# Residue replacements in a minibinder against a bacterial cupin domain-containing protein

Target, a bacterial cupin domain-containing protein: MEEKMKAINLKEAGAAIPNLYQYQTIARVNDHTFTLVRVKERRLDFHIHEDSDELFFIVSGNMELEFRDTITKLKEGDMCLVPRGTEHRPICTTEVTCLLVERRGTLTPSNTGGSYGENS

Starting binder, 86 residues: MSEIARRRAEDARGYKSTISDEHLSNLLLYIFGPGRPRPFYSEREYARQFQIPPRRLRRLLRENGLGYYLGQFRRVEREARRRAAQ

Modelled complex:
């Protein structure tokens, strides 16, 4: 449960998530969701978000965003925008806490999170 | 010899994810859990994206009360075949 008008410390909120791969929406701004997740795995395969850009912000740890021809390395405090229609996959070997910003109703099977269908 | 090329060679050889059943279950419950999600991909495509065998995906969906989506995946596959036949 979220409480309005209170500060959210991203590191503390992320650490409070009890399980890896457990996605927790911490805020909604207009039609976008802000979702925290902790992950620790090698990789999942490439995927595309056709309907939404996706912003990755690294709260702690290190992550690579692999694209077809390049890798963007992200460390704590970095963010990277993945435009819609861009094939990508997140890769990490050690634990990463990531904040994802994307339009509501977008789902992927990868570490990036999201949802299918209708949300209000 | 780049890291990209190495990973792609591993994928071509049928790389299998090391994600645990527990973690994958958490992810599946997020993707297909409460709300009204509509799958965009077939079962095979989801299994490919997770880099797991399709039978593992089916088992975990059933174990987590998400077996309804197995029929939805078949609907996605039938629609794709109809479009390809036009």

The binder's first helix lies across target Ile71 and Ile91 and forms salt bridges with target Glu64, Glu66, Arg43 and Arg89. Its second helix covers a target loop bearing Leu20, Tyr21 and Tyr23, while the end of its third helix meets the target loop around Asp45.

All structures and outcomes here are computed predictions, with no laboratory measurement. Each variant is built from, and compared with, the best design so far, called the working design.

## H23D and F40P

Binder His23, in helix 2, rests against target Leu20 and Tyr21, while loop residue Phe40 makes no steady contact. Were the binder to take on both replacements, the predicted result would be a loss of binding. The variant cannot be placed reliably, so contacts offer no explanation.

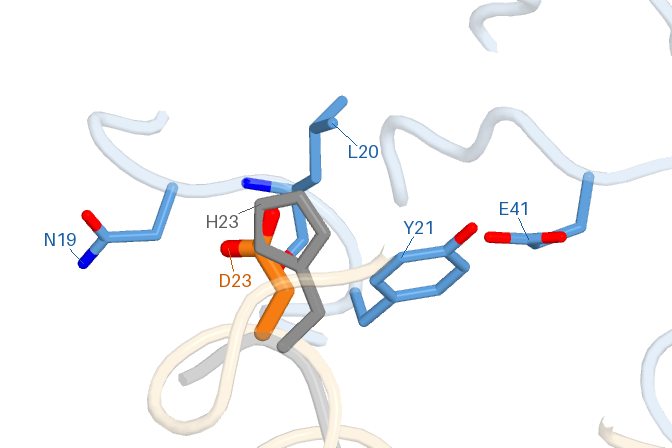
H23D near target Leu20 and Tyr21, with the old side chain gray, the new one orange and target residues blue. Dashes in these pictures mark polar contacts in a single prediction; the text follows the consensus of the predictions, so the two can differ.

## H23D and Q51F

The same His23 replacement is paired with one at binder Gln51, a loop residue touching target Asp45. With both applied, predicted binding is roughly maintained, and the working design stays. In a shifted pose, Asp23 touches only target Tyr21, while Phe51 spreads over target Arg43, Leu44 and Asp45. A loss at one site may offset a gain at the other.

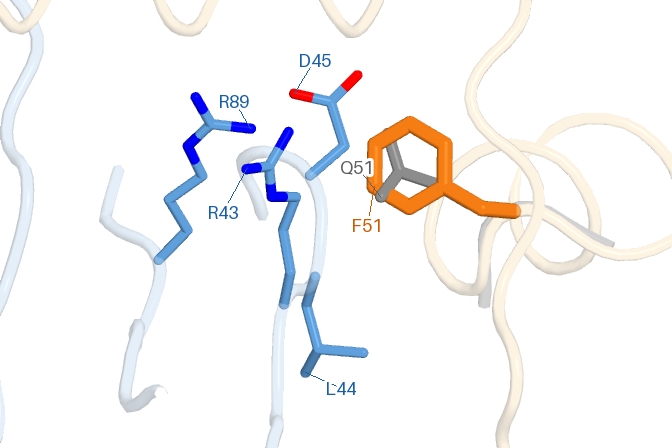
Q51F beside target Arg43, Leu44 and Asp45.

## Y30F and R36L

Binder Tyr30, in helix 2, lies against target Tyr23, and loop residue Arg36 has no lasting partner. The pair is flagged for a large predicted affinity loss. No dependable pose emerges. Phenylalanine keeps the ring but lacks the hydroxyl, which may matter, although R36L could also be responsible.

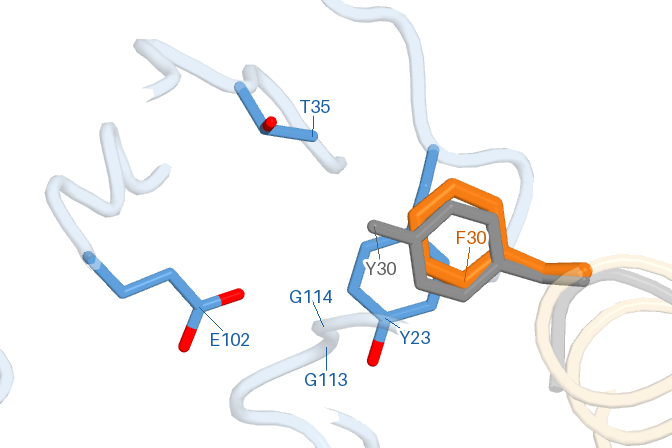
Y30F laid onto the earlier design's pose, near target Tyr23, Thr35 and Glu102.

## G33P, F40P and Q51F

Of these three binder loop positions, only Gln51 steadily touches the target, at Asp45. Prediction places the variant above the working design, and all three replacements are carried forward. The pose shifts, with Pro40 meeting target Tyr116, Phe51 lying against target Arg43, and Pro33 making no steady contact. Prolines may stiffen the loop, and an aromatic ring suits arginine's flat guanidinium group, but no single replacement can be credited.

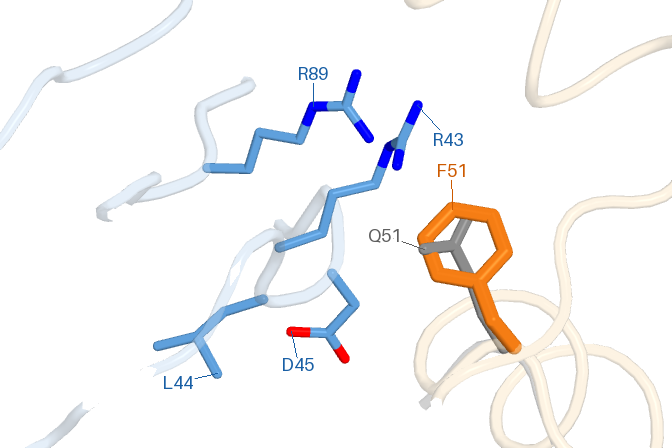
Q51F with target Arg43, Leu44, Asp45 and Arg89.

## Y15A, F50L and F51G

Binder loop residues Tyr15 and Phe51 both touch target Arg43, whereas Phe50 in helix 3 has no steady contact. Were all three rings removed, the expected result would be a large loss of binding. The model finds no reliable placement, plausibly because alanine and glycine cannot cover target Arg43.

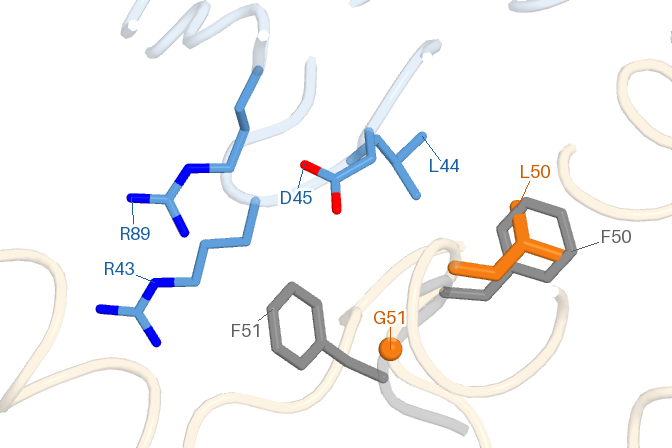
F51G and F50L near target Arg43, Leu44 and Asp45.

## R6Y, Y30D and R38M

Binder Tyr30 now touches target Tyr23 and Arg104 and hydrogen-bonds to target Glu102. Binder Arg6 in helix 1 and Arg38 in a loop lack steady contacts. With these replacements applied, predicted binding is sharply reduced. The pose is uncertain, but a short, negative aspartate seems a poor substitute for a ring beside target Glu102.

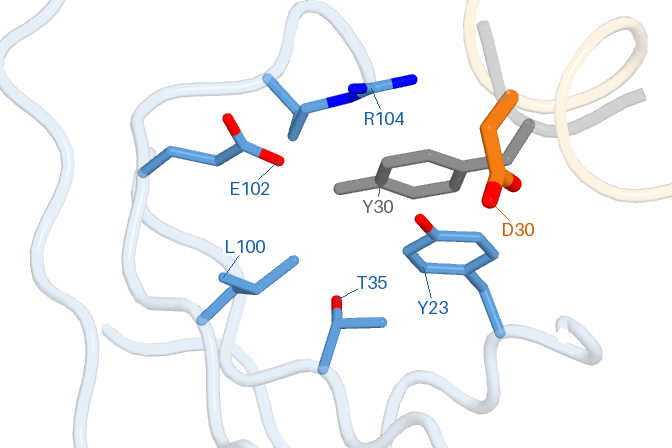
Y30D laid onto the earlier design's pose, near target Tyr23, Glu102 and Arg104.

## I4T and R7M

In binder helix 1, Ile4 covers target Asp69, Thr70 and Ile71, and Arg7 forms salt bridges with target Glu64 and Glu66. The prediction flags a possible affinity loss. The binder shifts, and Thr4 hydrogen-bonds to target Glu64. Met7 preserves packing against target Ile91 but cannot form salt bridges, a likely cost.

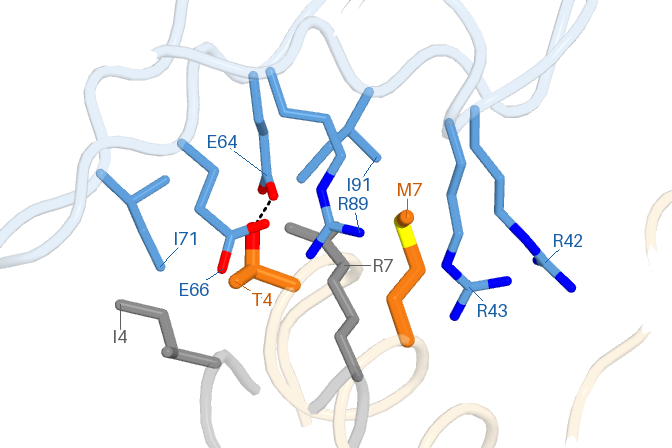
R7M and I4T among target Glu64, Glu66, Ile71 and Ile91.

## I4H, N26M and Q49V

Binder Ile4 lies on target residues 69 to 71, Asn26 in helix 2 hydrogen-bonds to the backbone of target Leu20, and Gln49 in helix 3 touches target Asp45. Computation puts this variant far below the working design. It has no trustworthy pose. Methionine cannot reproduce asparagine's side-chain hydrogen bond and valine is less suited to a helix, but the cause remains unresolved.

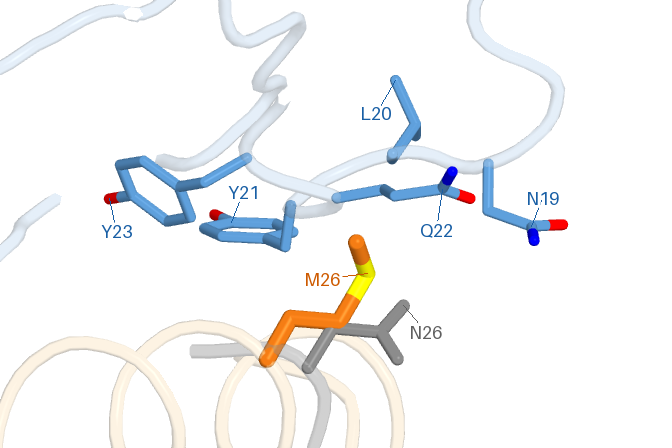
N26M laid onto the earlier design's pose, near target Leu20 and Tyr21.

## R8H and Q49N

Binder Arg8, in helix 1, pairs with target Glu66 and hydrogen-bonds to the backbone of target Arg68, while Gln49 meets target Asp45. Were both replaced, the modelled result would be weaker binding. In the shifted pose, Asn49 still touches target Asp45, but His8 has no steady partner. Histidine probably lacks the necessary reach and charge.

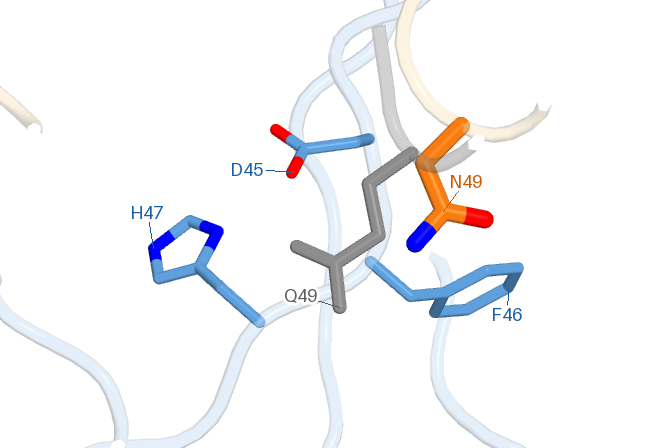
Q49N beside target Asp45, Phe46 and His47.

## I4L and P39G

Binder Ile4 contacts target Asp69, Thr70 and Ile71, and loop residue Pro39 has no steady contact. With both replacements applied, binding is predicted to fall. Leu4 retains those neighbors and adds target Glu66, so the contacts do not explain the decline. Gly39 may make the loop too flexible.

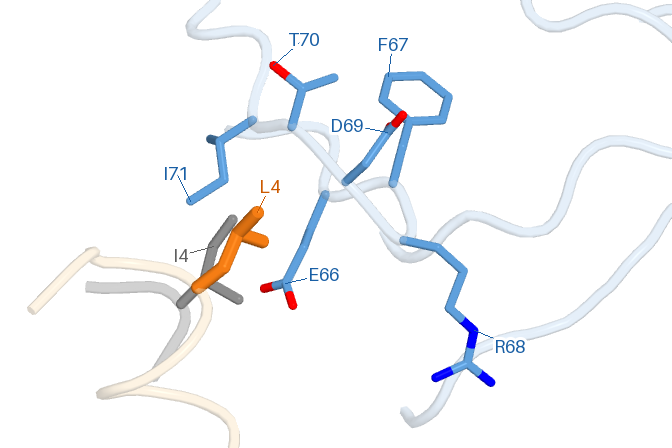
I4L against target Glu66, Asp69, Thr70 and Ile71.

## R7H and R8Q

Binder Arg7 and Arg8 both form salt bridges with target Glu66, and Arg7 also reaches target Glu64. This pair is flagged for a predicted drop in affinity. As the pose shifts, His7 hydrogen-bonds to target Glu66 and Gln8 only grazes target Arg89. Largely neutral side chains appear not to make up for the lost charge pairs.

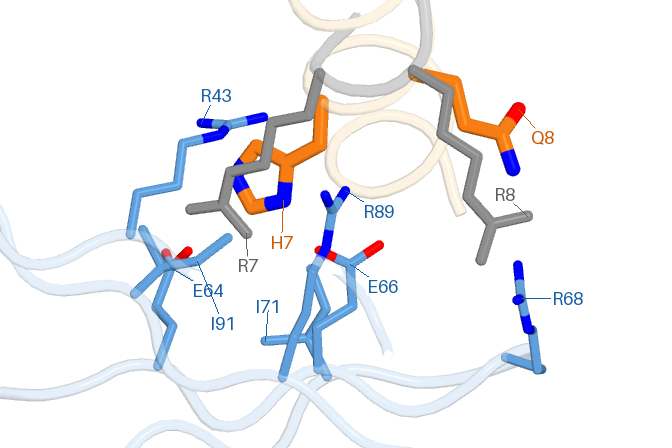
R7H and R8Q near target Glu64, Glu66 and Arg89.

## Y15M and Y30D

Binder Tyr15 leans on target Arg43, and Tyr30 engages target Tyr23, Glu102 and Arg104. Prediction ranks the variant far below the working design. No credible pose is found. A second steep decline involving Y30D casts suspicion on that replacement, although losing the Tyr15 ring may contribute.

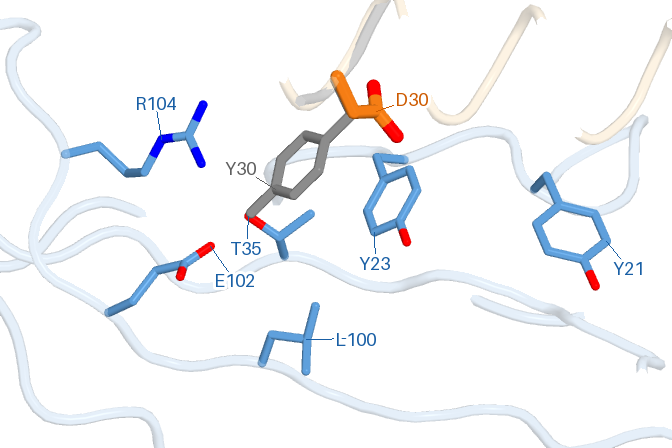
Y30D laid onto the earlier design's pose, with target Tyr21, Tyr23, Glu102 and Arg104.

## R8D and P37F

Binder Arg8 engages target Glu66 and Arg68, while loop residue Pro37 just brushes target Gly117. Were the binder to adopt both replacements, binding would be expected to weaken. Asp8 finds a salt bridge with target Arg89, Phe37 has no steady partner, and binder Asn26 loses its bond to target Leu20. The new charge pair apparently does not repay these losses.

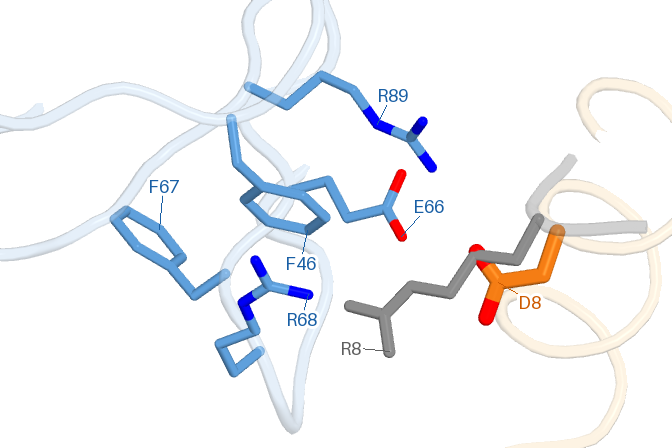
R8D near target Glu66, Arg68 and Arg89.

## R7E and F50L

Binder Arg7 bridges target Glu64 and Glu66, whereas Phe50 has no persistent contact. With these replacements applied, modelled binding is greatly reduced. The pose is unresolved, but repulsion between Glu7 and the target glutamates is a reasonable inference. F50L also appears in an earlier steep decline and cannot be excluded.

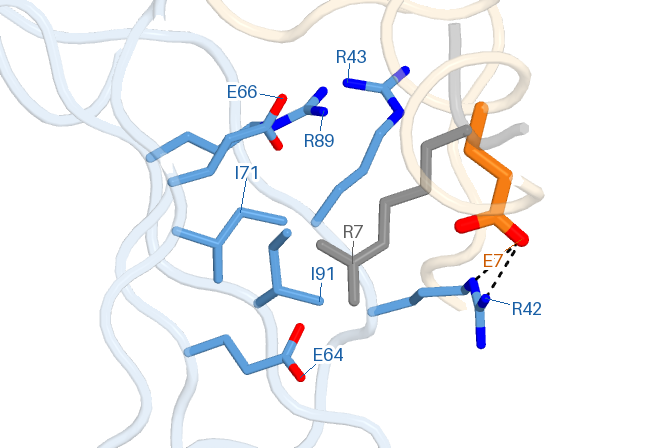
R7E near target Arg43, Glu64 and Glu66.

## T18K and R55P

Neither binder Thr18, in a loop, nor Arg55, in helix 4, steadily touches the target. The prediction flags a possible affinity gain, and both replacements join the working design. Lys18 reaches target Glu41, and the shifted pose brings binder Leu27 onto target Tyr21. Lysine's charge may suit the glutamate, though no salt bridge is modelled. Any effect of Pro55 is probably indirect.

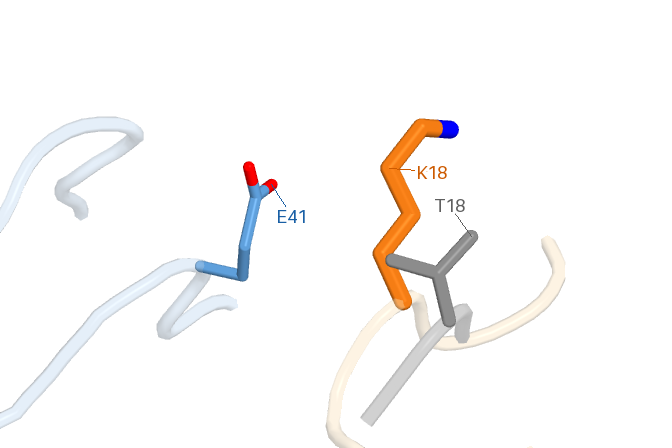
T18K beside target Glu41.

## H23E and Q49F

Binder His23 touches target Leu20 and Tyr21, and Gln49 shares a backbone hydrogen bond with target Asp45. Computation places the pair below the working design. Those contacts survive, and Phe49 adds target Leu44, His47 and Pro109, but the pose shifts and binder Lys18 leaves target Glu41. That loss, or an acid against a largely nonpolar patch, may outweigh the added packing.

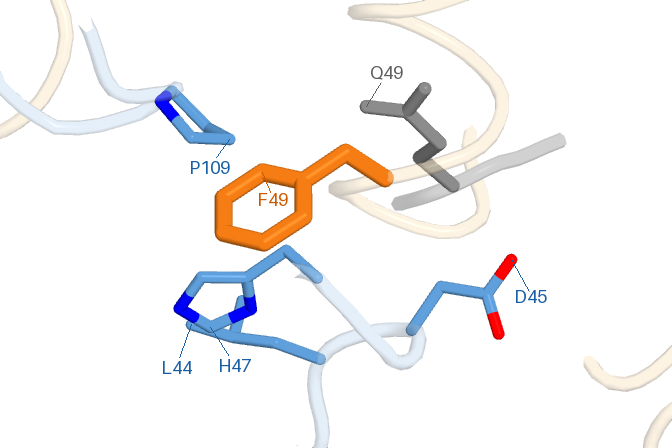
Q49F among target Leu44, Asp45, His47 and Pro109.

## L27F and Y30L

In binder helix 2, Leu27 touches target Tyr21 and Tyr23, while Tyr30 meets target Tyr23 and now hydrogen-bonds to target Asn111. Were both replaced, the predicted result would be a large loss of binding. The variant has no convincing placement. Phe27 may crowd the target tyrosines, and Leu30 offers neither ring nor hydroxyl.

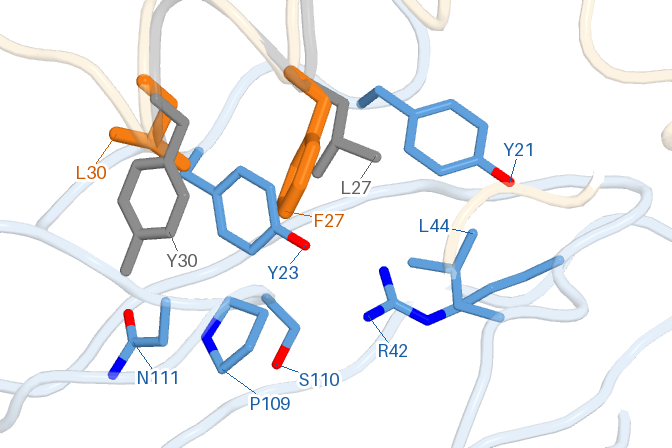
L27F and Y30L laid onto the earlier design's pose, near target Tyr21, Tyr23 and Asn111.

## Y41W and E45Q

Binder loop residue Tyr41 rests on target Pro109, and binder Glu45 in helix 3 has no steady contact. With both replacements applied, predicted binding is enhanced, and both are kept. Neither new residue steadily touches the target, but binder Gln49 gains hydrogen bonds to the backbone of target Asp45 and Phe46. The benefit may therefore come from repositioning a neighbor.

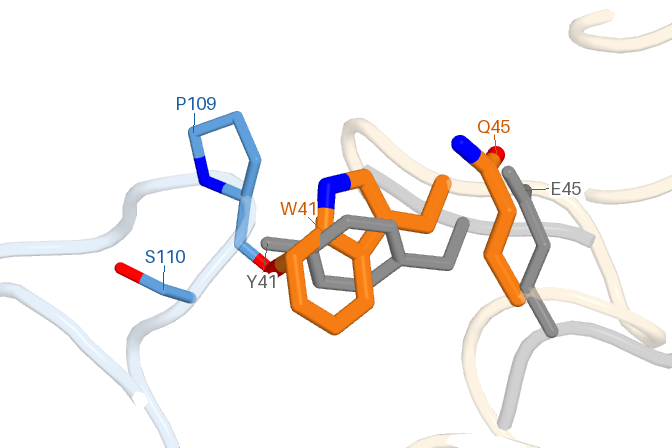
Y41W and E45Q with target Pro109 and Ser110.

## The final design and what the target favors

The best design carries T18K, G33P, F40P, Y41W, E45Q, Q51F and R55P. It ranks far above the start in predicted binding, and its interface is modelled with confidence.

Final binder: MSEIARRRAEDARGYKSKISDEHLSNLLLYIFPPGRPRPPWSERQYARQFFIPPPRLRRLLRENGLGYYLGQFRRVEREARRRAAQ

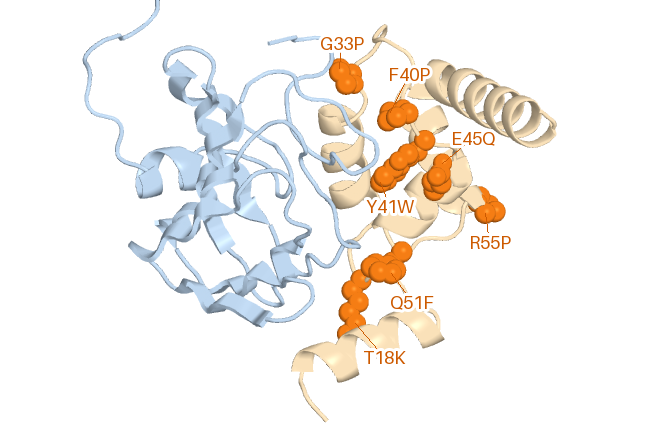
The final complex, with the target pale blue, the binder pale orange and side chains that differ from the start as orange spheres.

Because every variant combines replacements, preferences at single positions are inferences. On binder helix 1, the predictions favor Ile4 against target Ile71 and long, positive side chains at positions 7 and 8, with Arg7 bridging target Glu64 and Glu66. Binder Glu10 and Asp11 pair with target arginines, although neither is varied.

Along target Arg43 to Asp45, the predictions favor aromatic binder residues at 15, 50 and 51 and a hydrogen-bonding glutamine at 49, with Lys18 reaching nearby target Glu41. Over target Leu20, Tyr21 and Tyr23, they favor keeping binder His23, Asn26, Leu27 and especially Tyr30, since every variant that replaces it falls steeply. Prolines in the binder loop spanning positions 33 to 40 also accompany the better designs.

The predictions argue against neutralizing or reversing the charge of binder Arg7 and Arg8, stripping the rings around target Arg43, replacing binder Tyr30, or adding bulk simply to touch more of the target.